Tuning a minibinder against a Thiomonas anti-sigma factor antagonist

The target is an anti-sigma factor antagonist from Thiomonas.

Target sequence: MDFIEQQAGPVCSVALQGALDIYAAAQVRERLADLIAQHPLIELQLAEVDEIDASGVQILLAAKQQASNLEHSLRLTAHSPAVIDALELCGLLAYFGDPVVEFGRSSQAKEHA

Starting minibinder: SGLMLYAIKLLQLVHRAPERPGDTSQLEIEKKELIKKVKKLGKDKKKIIKEFKKQLKKFKKDFSDSQLKFAEKIIKELEN

In silico complex, binder last:
């Protein structure tokens, strides 16, 4: 599991690569926890996550909750087929498909899975 | 699989539990409905409870003490 950080202006961008599973999730969660505490705006890119299990989904839930508690923003983008399948199976696809508001429309922010 | 679905729904419910006293009536309704659904799964119930416990133990730091007490209440109700 690779964890790649980039700062793009006010947004801290993180790309994950590899398997987000029980063997990797704790390390990813610890590093992500530090970044969420330090940065008001985080974008987590999941395009290169080729496997995910319940531990992977759990740490994504925990990270989203941490950001919400801090009034920080965590946005998940560029889902891989494996991530899409897992989130769909869990009924969480809309929950993690945060809308990008450009001209006043937020599509799914009020629905809860 | 239904195992992952229900284990994750239980974890999501725990994440939503408030750290402070407040109106929890909707959360209690959702808890009871989810427990009822899991209990109807028969033999898969034990696998779901095992996965839920595993995630709580592995990622204990992601939950407050009050959230962990809420989770223990869920487990007790599921095992009755």
């Amino acid at each position: 599991m690779d964890f790649i950080e980039q700062q793009a202006g006010p947004v801290c961008s993180v790309a994950l690569q590899g398997a987000l599973d029980i063997y990797a999730a704790a390390q990813v969660r610890e590093r992500l926890a530090d970044l969420i505490a330090q940065h008001p705006l985080i974008e987590l890119q999941l395009a290169e996550v080729d496997e995910i299990d319940a531990s992977g989904v759990q740490i994504l839930l925990a990270a989203k909750q941490q950001a919400s508690n801090l009034e920080h923003s965590l946005r998940l983008t560029a889902h891989s087929p494996a991530v899409i399948d897992a989130l769909e199976l869990c009924g969480l696809l809309a929950y993690f498909g945060d809308p990008v508001v450009e001209f006043g429309r937020s599509s799914q922010a009020k629905e809860h899975a | 699989s239904g195992l992952m679905l229900y284990a994750i729904k239980l974890l999501q419910l725990v994440h939503r539990a408030p750290e402070r006293p407040g109106d929890t009536s909707q959360l209690e309704i959702e808890k009871k409905e989810l427990i009822k659904k899991v209990k109807k799964l028969g033999k898969d119930k034990k696998k779901i409870i095992k996965e839920f416990k595993k995630q709580l133990k592995k990622f204990k730091k992601d939950f407050s003490d009050s959230q962990l007490k809420f989770a223990e209440k869920i487990i007790k109700e599921l095992e009755n």

All structures and outcomes here are computer predictions, judged at the binding interface, and none is an experimental measurement.

The first mutant makes two swaps in the binder, M to D at position 4 and F to Y at position 59. The modelled interface deteriorates sharply, and no reliable bound structure emerges. In the starting design, M4 on the first helix lies against target D53, A54, L89 and C90, while F59, in a loop, nestles among target A25, A26, S55, Q58 and I59. Both swaps bring polar groups to largely nonpolar surfaces, so either could be responsible.

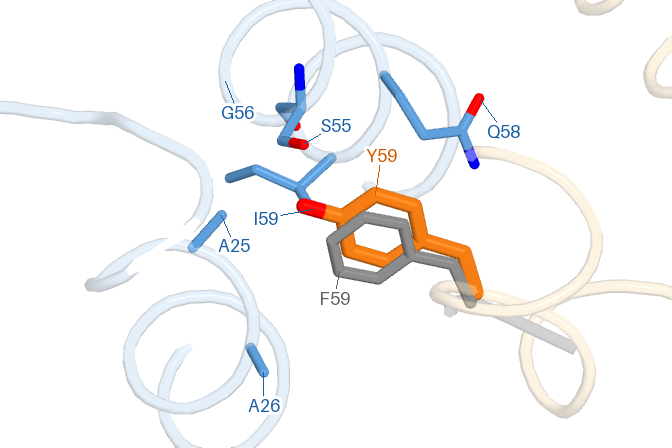
F to Y at position 59, overlaid on the starting pose near target A25, A26, S55, Q58 and I59, with the old side chain gray, the new one orange and target residues blue. Each close-up shows one of several predicted models, with close polar atoms joined by dashes; some don't hold up in repeat predictions, and the text doesn't count them.

Next comes S to W at position 1, and computed binding goes down. The serine only grazes target L89, whereas the tryptophan spreads over target I52, D53, V57, A86, L89 and C90, and binder K9 gains a hydrogen bond to the backbone of target C90. However, binder M4 loses its hold on target D53, L89 and C90. The big ring seems to compete for surface that was already covered.

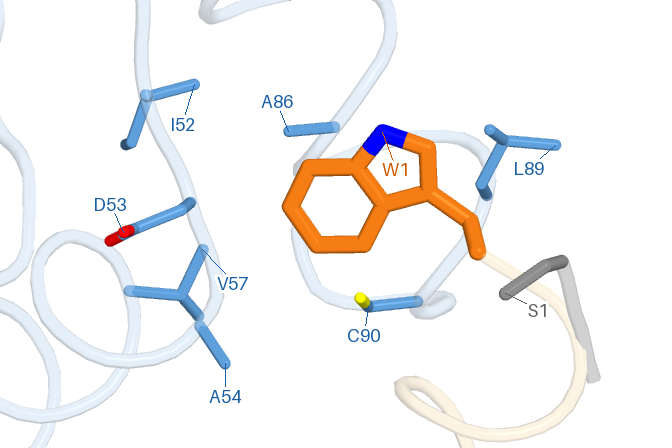
S to W at position 1, with target I52, D53, V57, A86, L89 and C90.

With F to L at position 59, computed binding falls steeply and the binder has no dependable placement. Leucine is still hydrophobic, but it is smaller and branched, and probably cannot reproduce the flat ring's fit between target A25, A26 and I59.

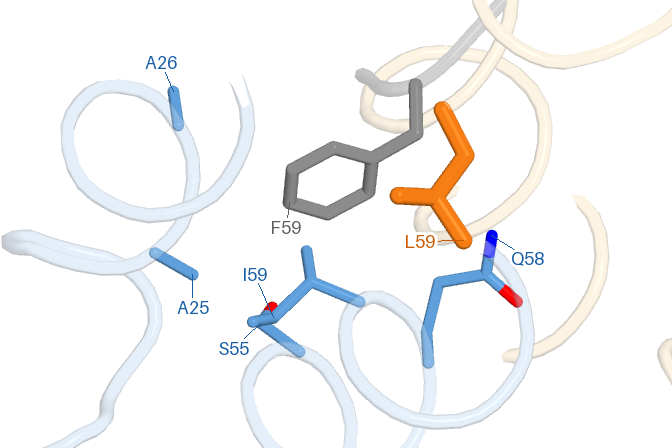
F to L at position 59, overlaid on the starting pose beside target A25, A26, S55, Q58 and I59.

Swapping Q to F at position 12, on the binder's first helix, improves the modelled interface. The glutamine hardly reaches target L61, L92 and Y95, but phenylalanine settles against them. Two leucines and a tyrosine are natural partners for an aromatic ring, which likely outweighs the loss of binder M4's contact with target L89. This mutant becomes the current lead.

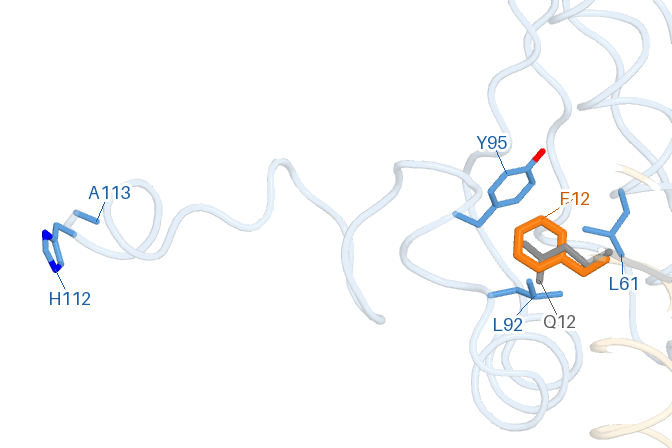
Q to F at position 12, with target L61, L92 and Y95.

The next mutant pairs I to Y at position 8 with H to K at position 15. Computed binding drops a long way, with no trustworthy complex. In the lead, I8 rests on target A54, V57 and C90, and H15 hydrogen bonds to target Q58 while touching target L61 and A62. Tyrosine may be too bulky for the first spot, and lysine may not preserve the hydrogen bond, but the effects cannot be separated.

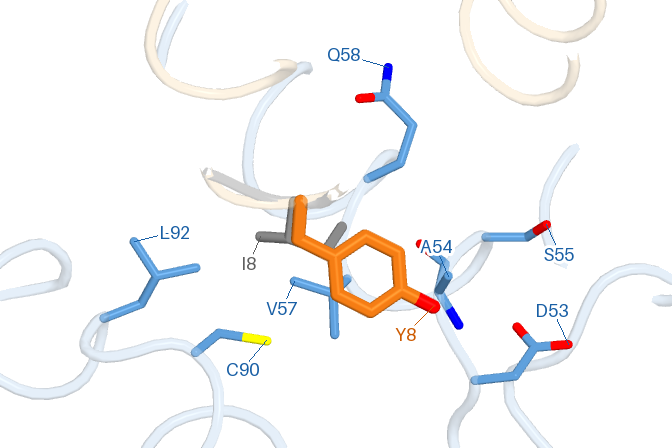
I to Y at position 8, overlaid on the lead's pose near target A54, V57 and C90.

F to L at position 59 returns, now on the lead carrying F12. The modelled interface again deteriorates badly, leaving the binding pose uncertain. The added ring at position 12 apparently cannot make up for losing the one beside target A25 and I59.

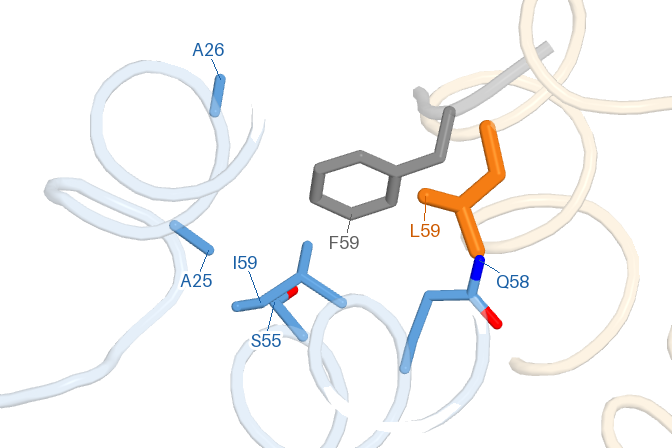
F to L at position 59, overlaid on the lead's pose among target A25, A26, S55, Q58 and I59.

Combining F to Y at position 59 with D to W at position 62 sends computed binding far down, and no convincing pose is found. Binder D62, in a loop, forms a salt bridge with target R29 and touches target A62. Tryptophan removes that charge pairing and adds bulk, while tyrosine alters the ring nearby, so the blame could lie with either.

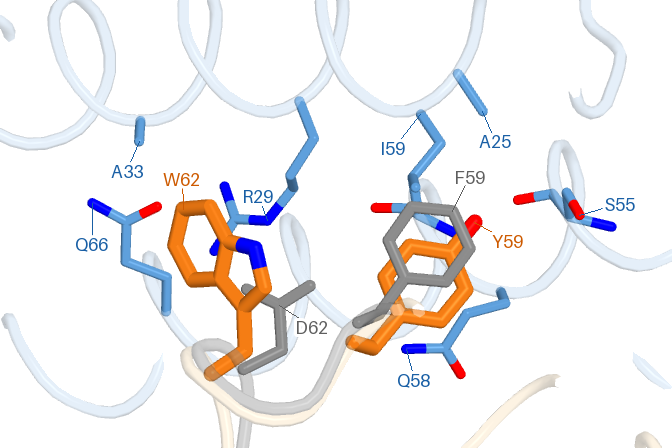
F to Y at position 59 and D to W at position 62, overlaid on the lead's pose near target A25, R29, Q58 and I59.

After K to R at position 58, on the binder's third helix, the modelled interface deteriorates. Both side chains lean on target I22, which offers no partner for a positive charge, and binder M4 loses a contact with target A86. These small differences do not clearly explain the decline.

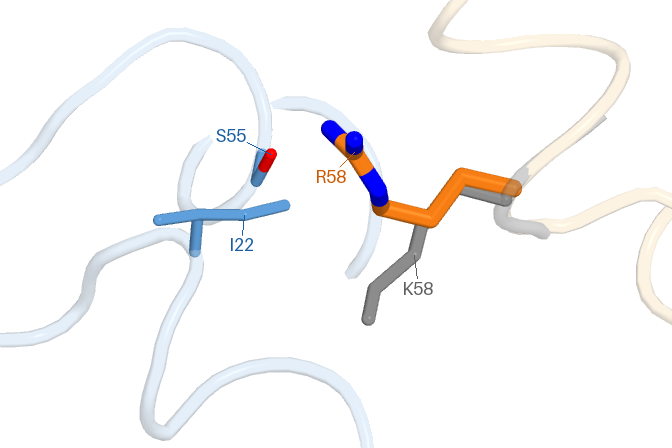
K to R at position 58, with target I22 and S55.

Another double mutant has Q to L at position 55 and D to N at position 62. Computed binding goes down heavily, and the prediction cannot settle on a complex. Leucine cannot make the hydrogen bond from binder Q55 to target S55, and neutral asparagine cannot form the salt bridge to target R29. One or both polar links may matter, though neither is tested alone.

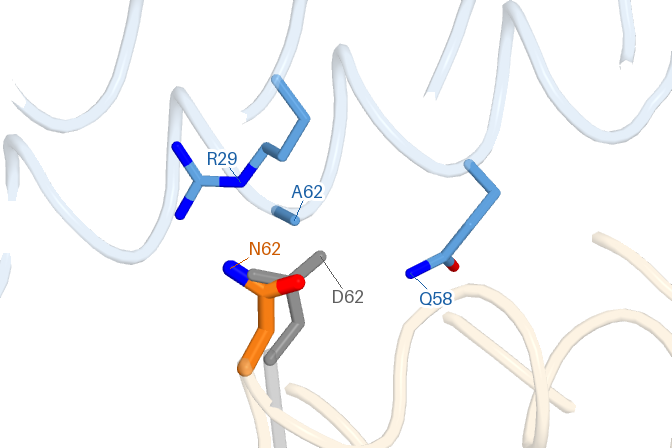
D to N at position 62, overlaid on the lead's pose by target R29, Q58 and A62.

L to V at position 5 arrives together with K to L at position 58, and the modelled interface improves greatly. Binder L5 touched target C90, whereas V5 meets both L89 and C90, and binder K9 now rests against target C90 too. L58 keeps the contact with target I22 but makes it with a fully nonpolar side chain. A closer fit of the first helix and a better match to the isoleucine are both plausible, so the credit belongs to the pair. Both swaps join F12 in the current lead.

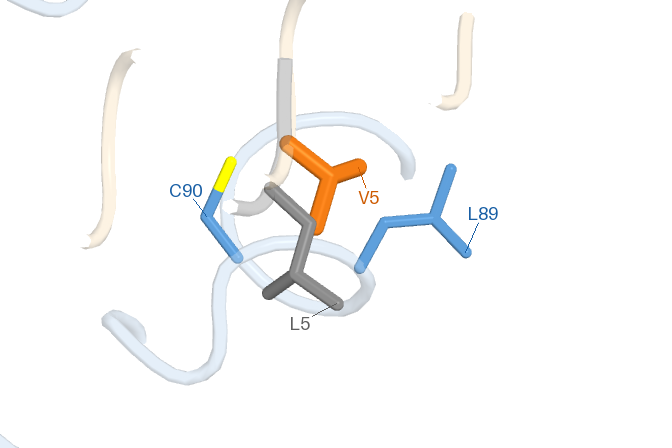
L to V at position 5, with target L89 and C90.

With Q to I at position 26 and L to A at position 58, computed binding goes down. Position 26, on the binder's second helix, has no lasting target contact either way. A58 no longer reaches target I22, and binder E51 loses touch with target A54. The shortened side chain is the likelier cause, although the other swap could contribute.

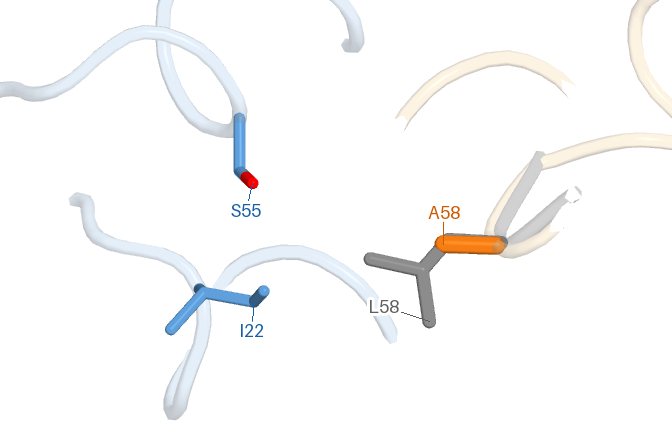
L to A at position 58, with target I22 and S55.

I to Y at position 8 is now joined by E to I at position 51. The modelled interface deteriorates severely, with no reliable docking. In the lead, both I8 and third-helix E51 touch target A54. Tyrosine at position 8 has now appeared in two mutants with steep losses, which suggests crowding near target A54, V57 and C90, but each had a second swap.

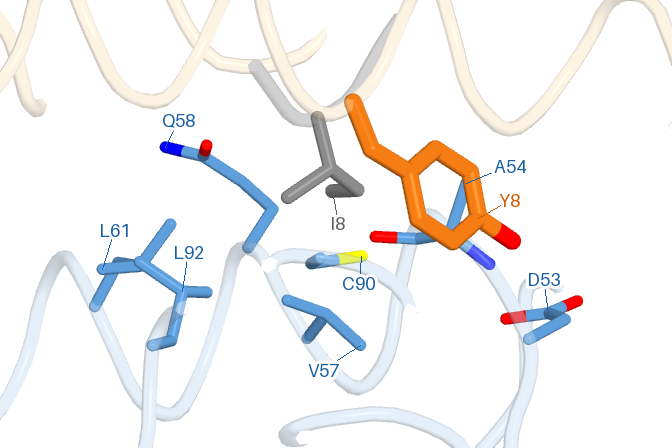
I to Y at position 8, with target A54, V57 and C90.

Changing F to A at position 12 lowers computed binding substantially. Alanine only brushes target L61 and L92 and loses Y95 altogether. Together with the earlier glutamine, this suggests that the patch needs a large nonpolar side chain to reach and cover it.

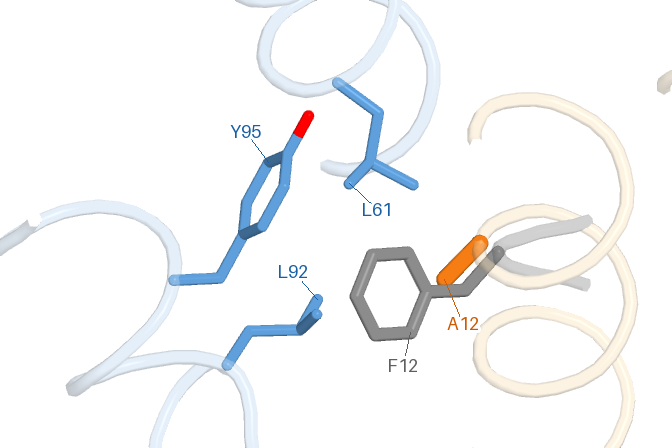
F to A at position 12, with target L61, L92 and Y95.

Under F to E at position 59, the modelled interface deteriorates drastically and the binder's position becomes unclear. Glutamate removes the ring and would bring a charge against target A25, A26 and I59, where shedding water is probably costly.

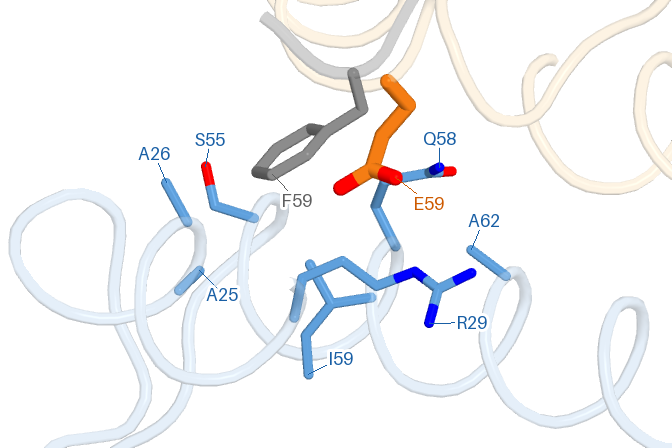
F to E at position 59, overlaid on the lead's pose near target A25, A26, R29 and I59.

The following mutant carries K to I at position 9 and F to L at position 59. Computed binding plunges, again without a credible complex. K9 touched target C90 in the lead, but leucine at position 59 has already caused such losses alone, so little can be learned about I9.

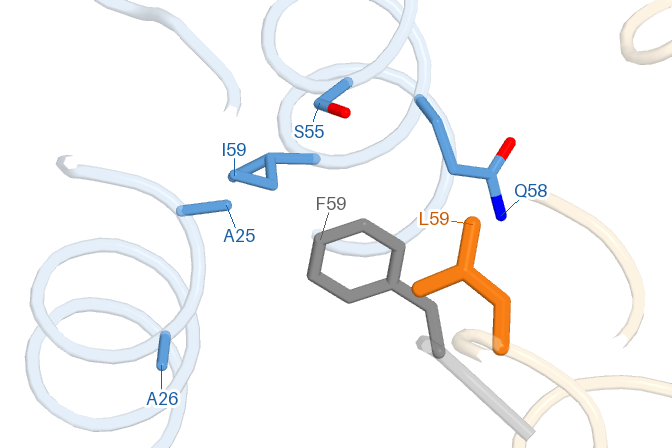
F to L at position 59, with target A25, A26, S55, Q58 and I59.

F to H at position 59 makes the modelled interface deteriorate markedly. Histidine stays against target S55, Q58 and I59 and even hydrogen bonds to target S55, but it lets go of target A25 and A26. Binder E51 also loses target A54. The new bond evidently does not repay the nonpolar contact given up by this smaller, more polar ring.

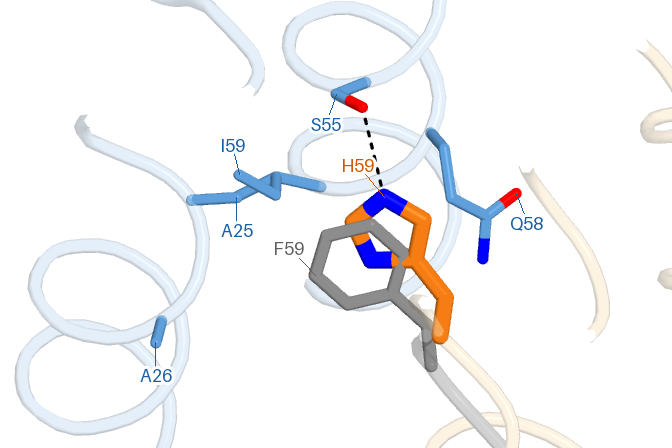
F to H at position 59, with target A25, A26, S55, Q58 and I59.

For K to Y at position 37, computed binding is essentially unchanged. Neither side chain at this second-helix position engages the target consistently. A backbone hydrogen bond appears between binder H15 and target Q65 without a clear benefit, and the lead keeps K37.

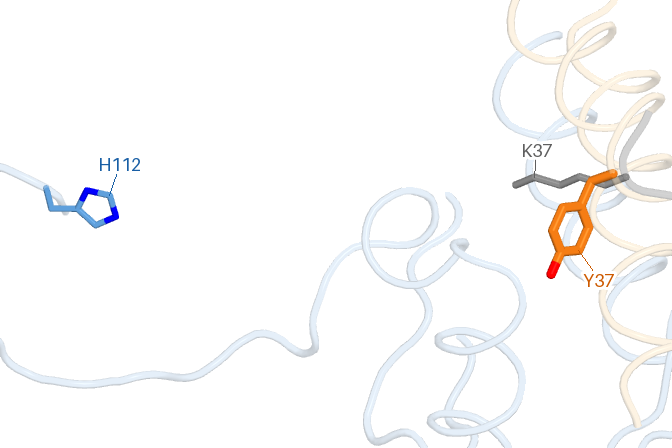
K to Y at position 37, with target H112.

F to Y at position 59, this time alone, brings a large fall in computed binding. Like histidine, tyrosine keeps target S55, Q58 and I59 but loses A25 and A26. A single added hydroxyl is enough, which suggests that the site selects for both the shape and the nonpolar character of phenylalanine.

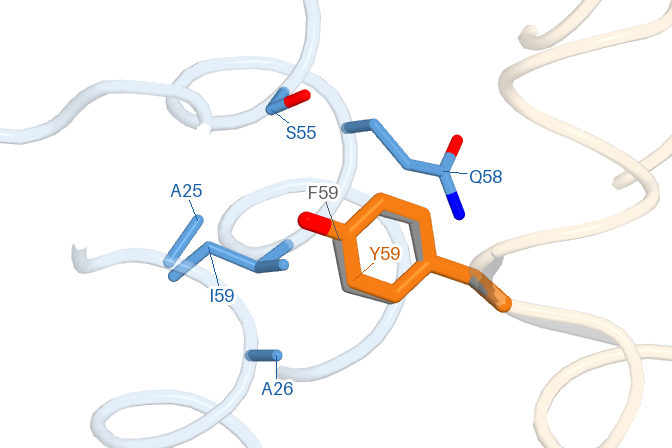
F to Y at position 59, with target A25, A26, S55, Q58 and I59.

The best design overall therefore carries L to V at position 5, Q to F at position 12 and K to L at position 58. Its modelled interface is confidently predicted and greatly improved over the start.

Final minibinder: SGLMVYAIKLLFLVHRAPERPGDTSQLEIEKKELIKKVKKLGKDKKKIIKEFKKQLKLFKKDFSDSQLKFAEKIIKELEN

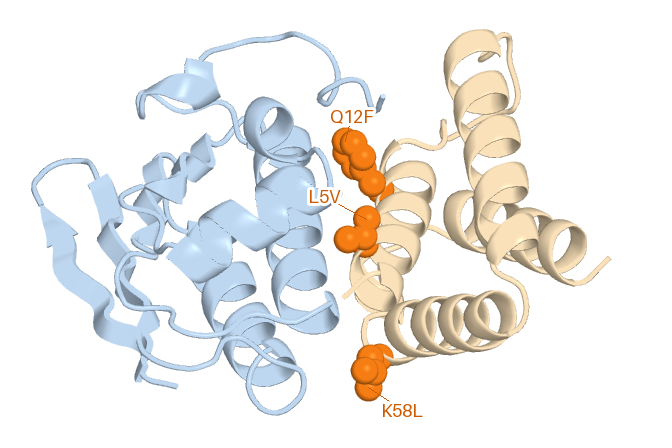
The whole final complex, with the target pale blue, the binder pale orange and the side chains that differ from the start as orange spheres.

For this target, the predictions favor two phenylalanine anchors on the binder: F12 against target L61, L92 and Y95, and F59 among target A25, A26, S55, Q58 and I59. Around them, they favor moderately sized nonpolar side chains, with M4, V5 and I8 covering the surface around target A54, V57, L89 and C90, and L58 on target I22. The support for V5 and L58 comes mainly from the two together.

The best model also keeps polar links from binder H15 to target Q58, binder Q55 to target S55 and binder D62 to target R29, although these were only ever changed alongside other swaps. The predictions argue against replacing F59, even with a close relative, and against shrinking F12 or putting a large ring at position 1 that competes with M4. More tentatively, they discourage a charge at position 4, extra bulk at position 8, and a positive or very short side chain at position 58.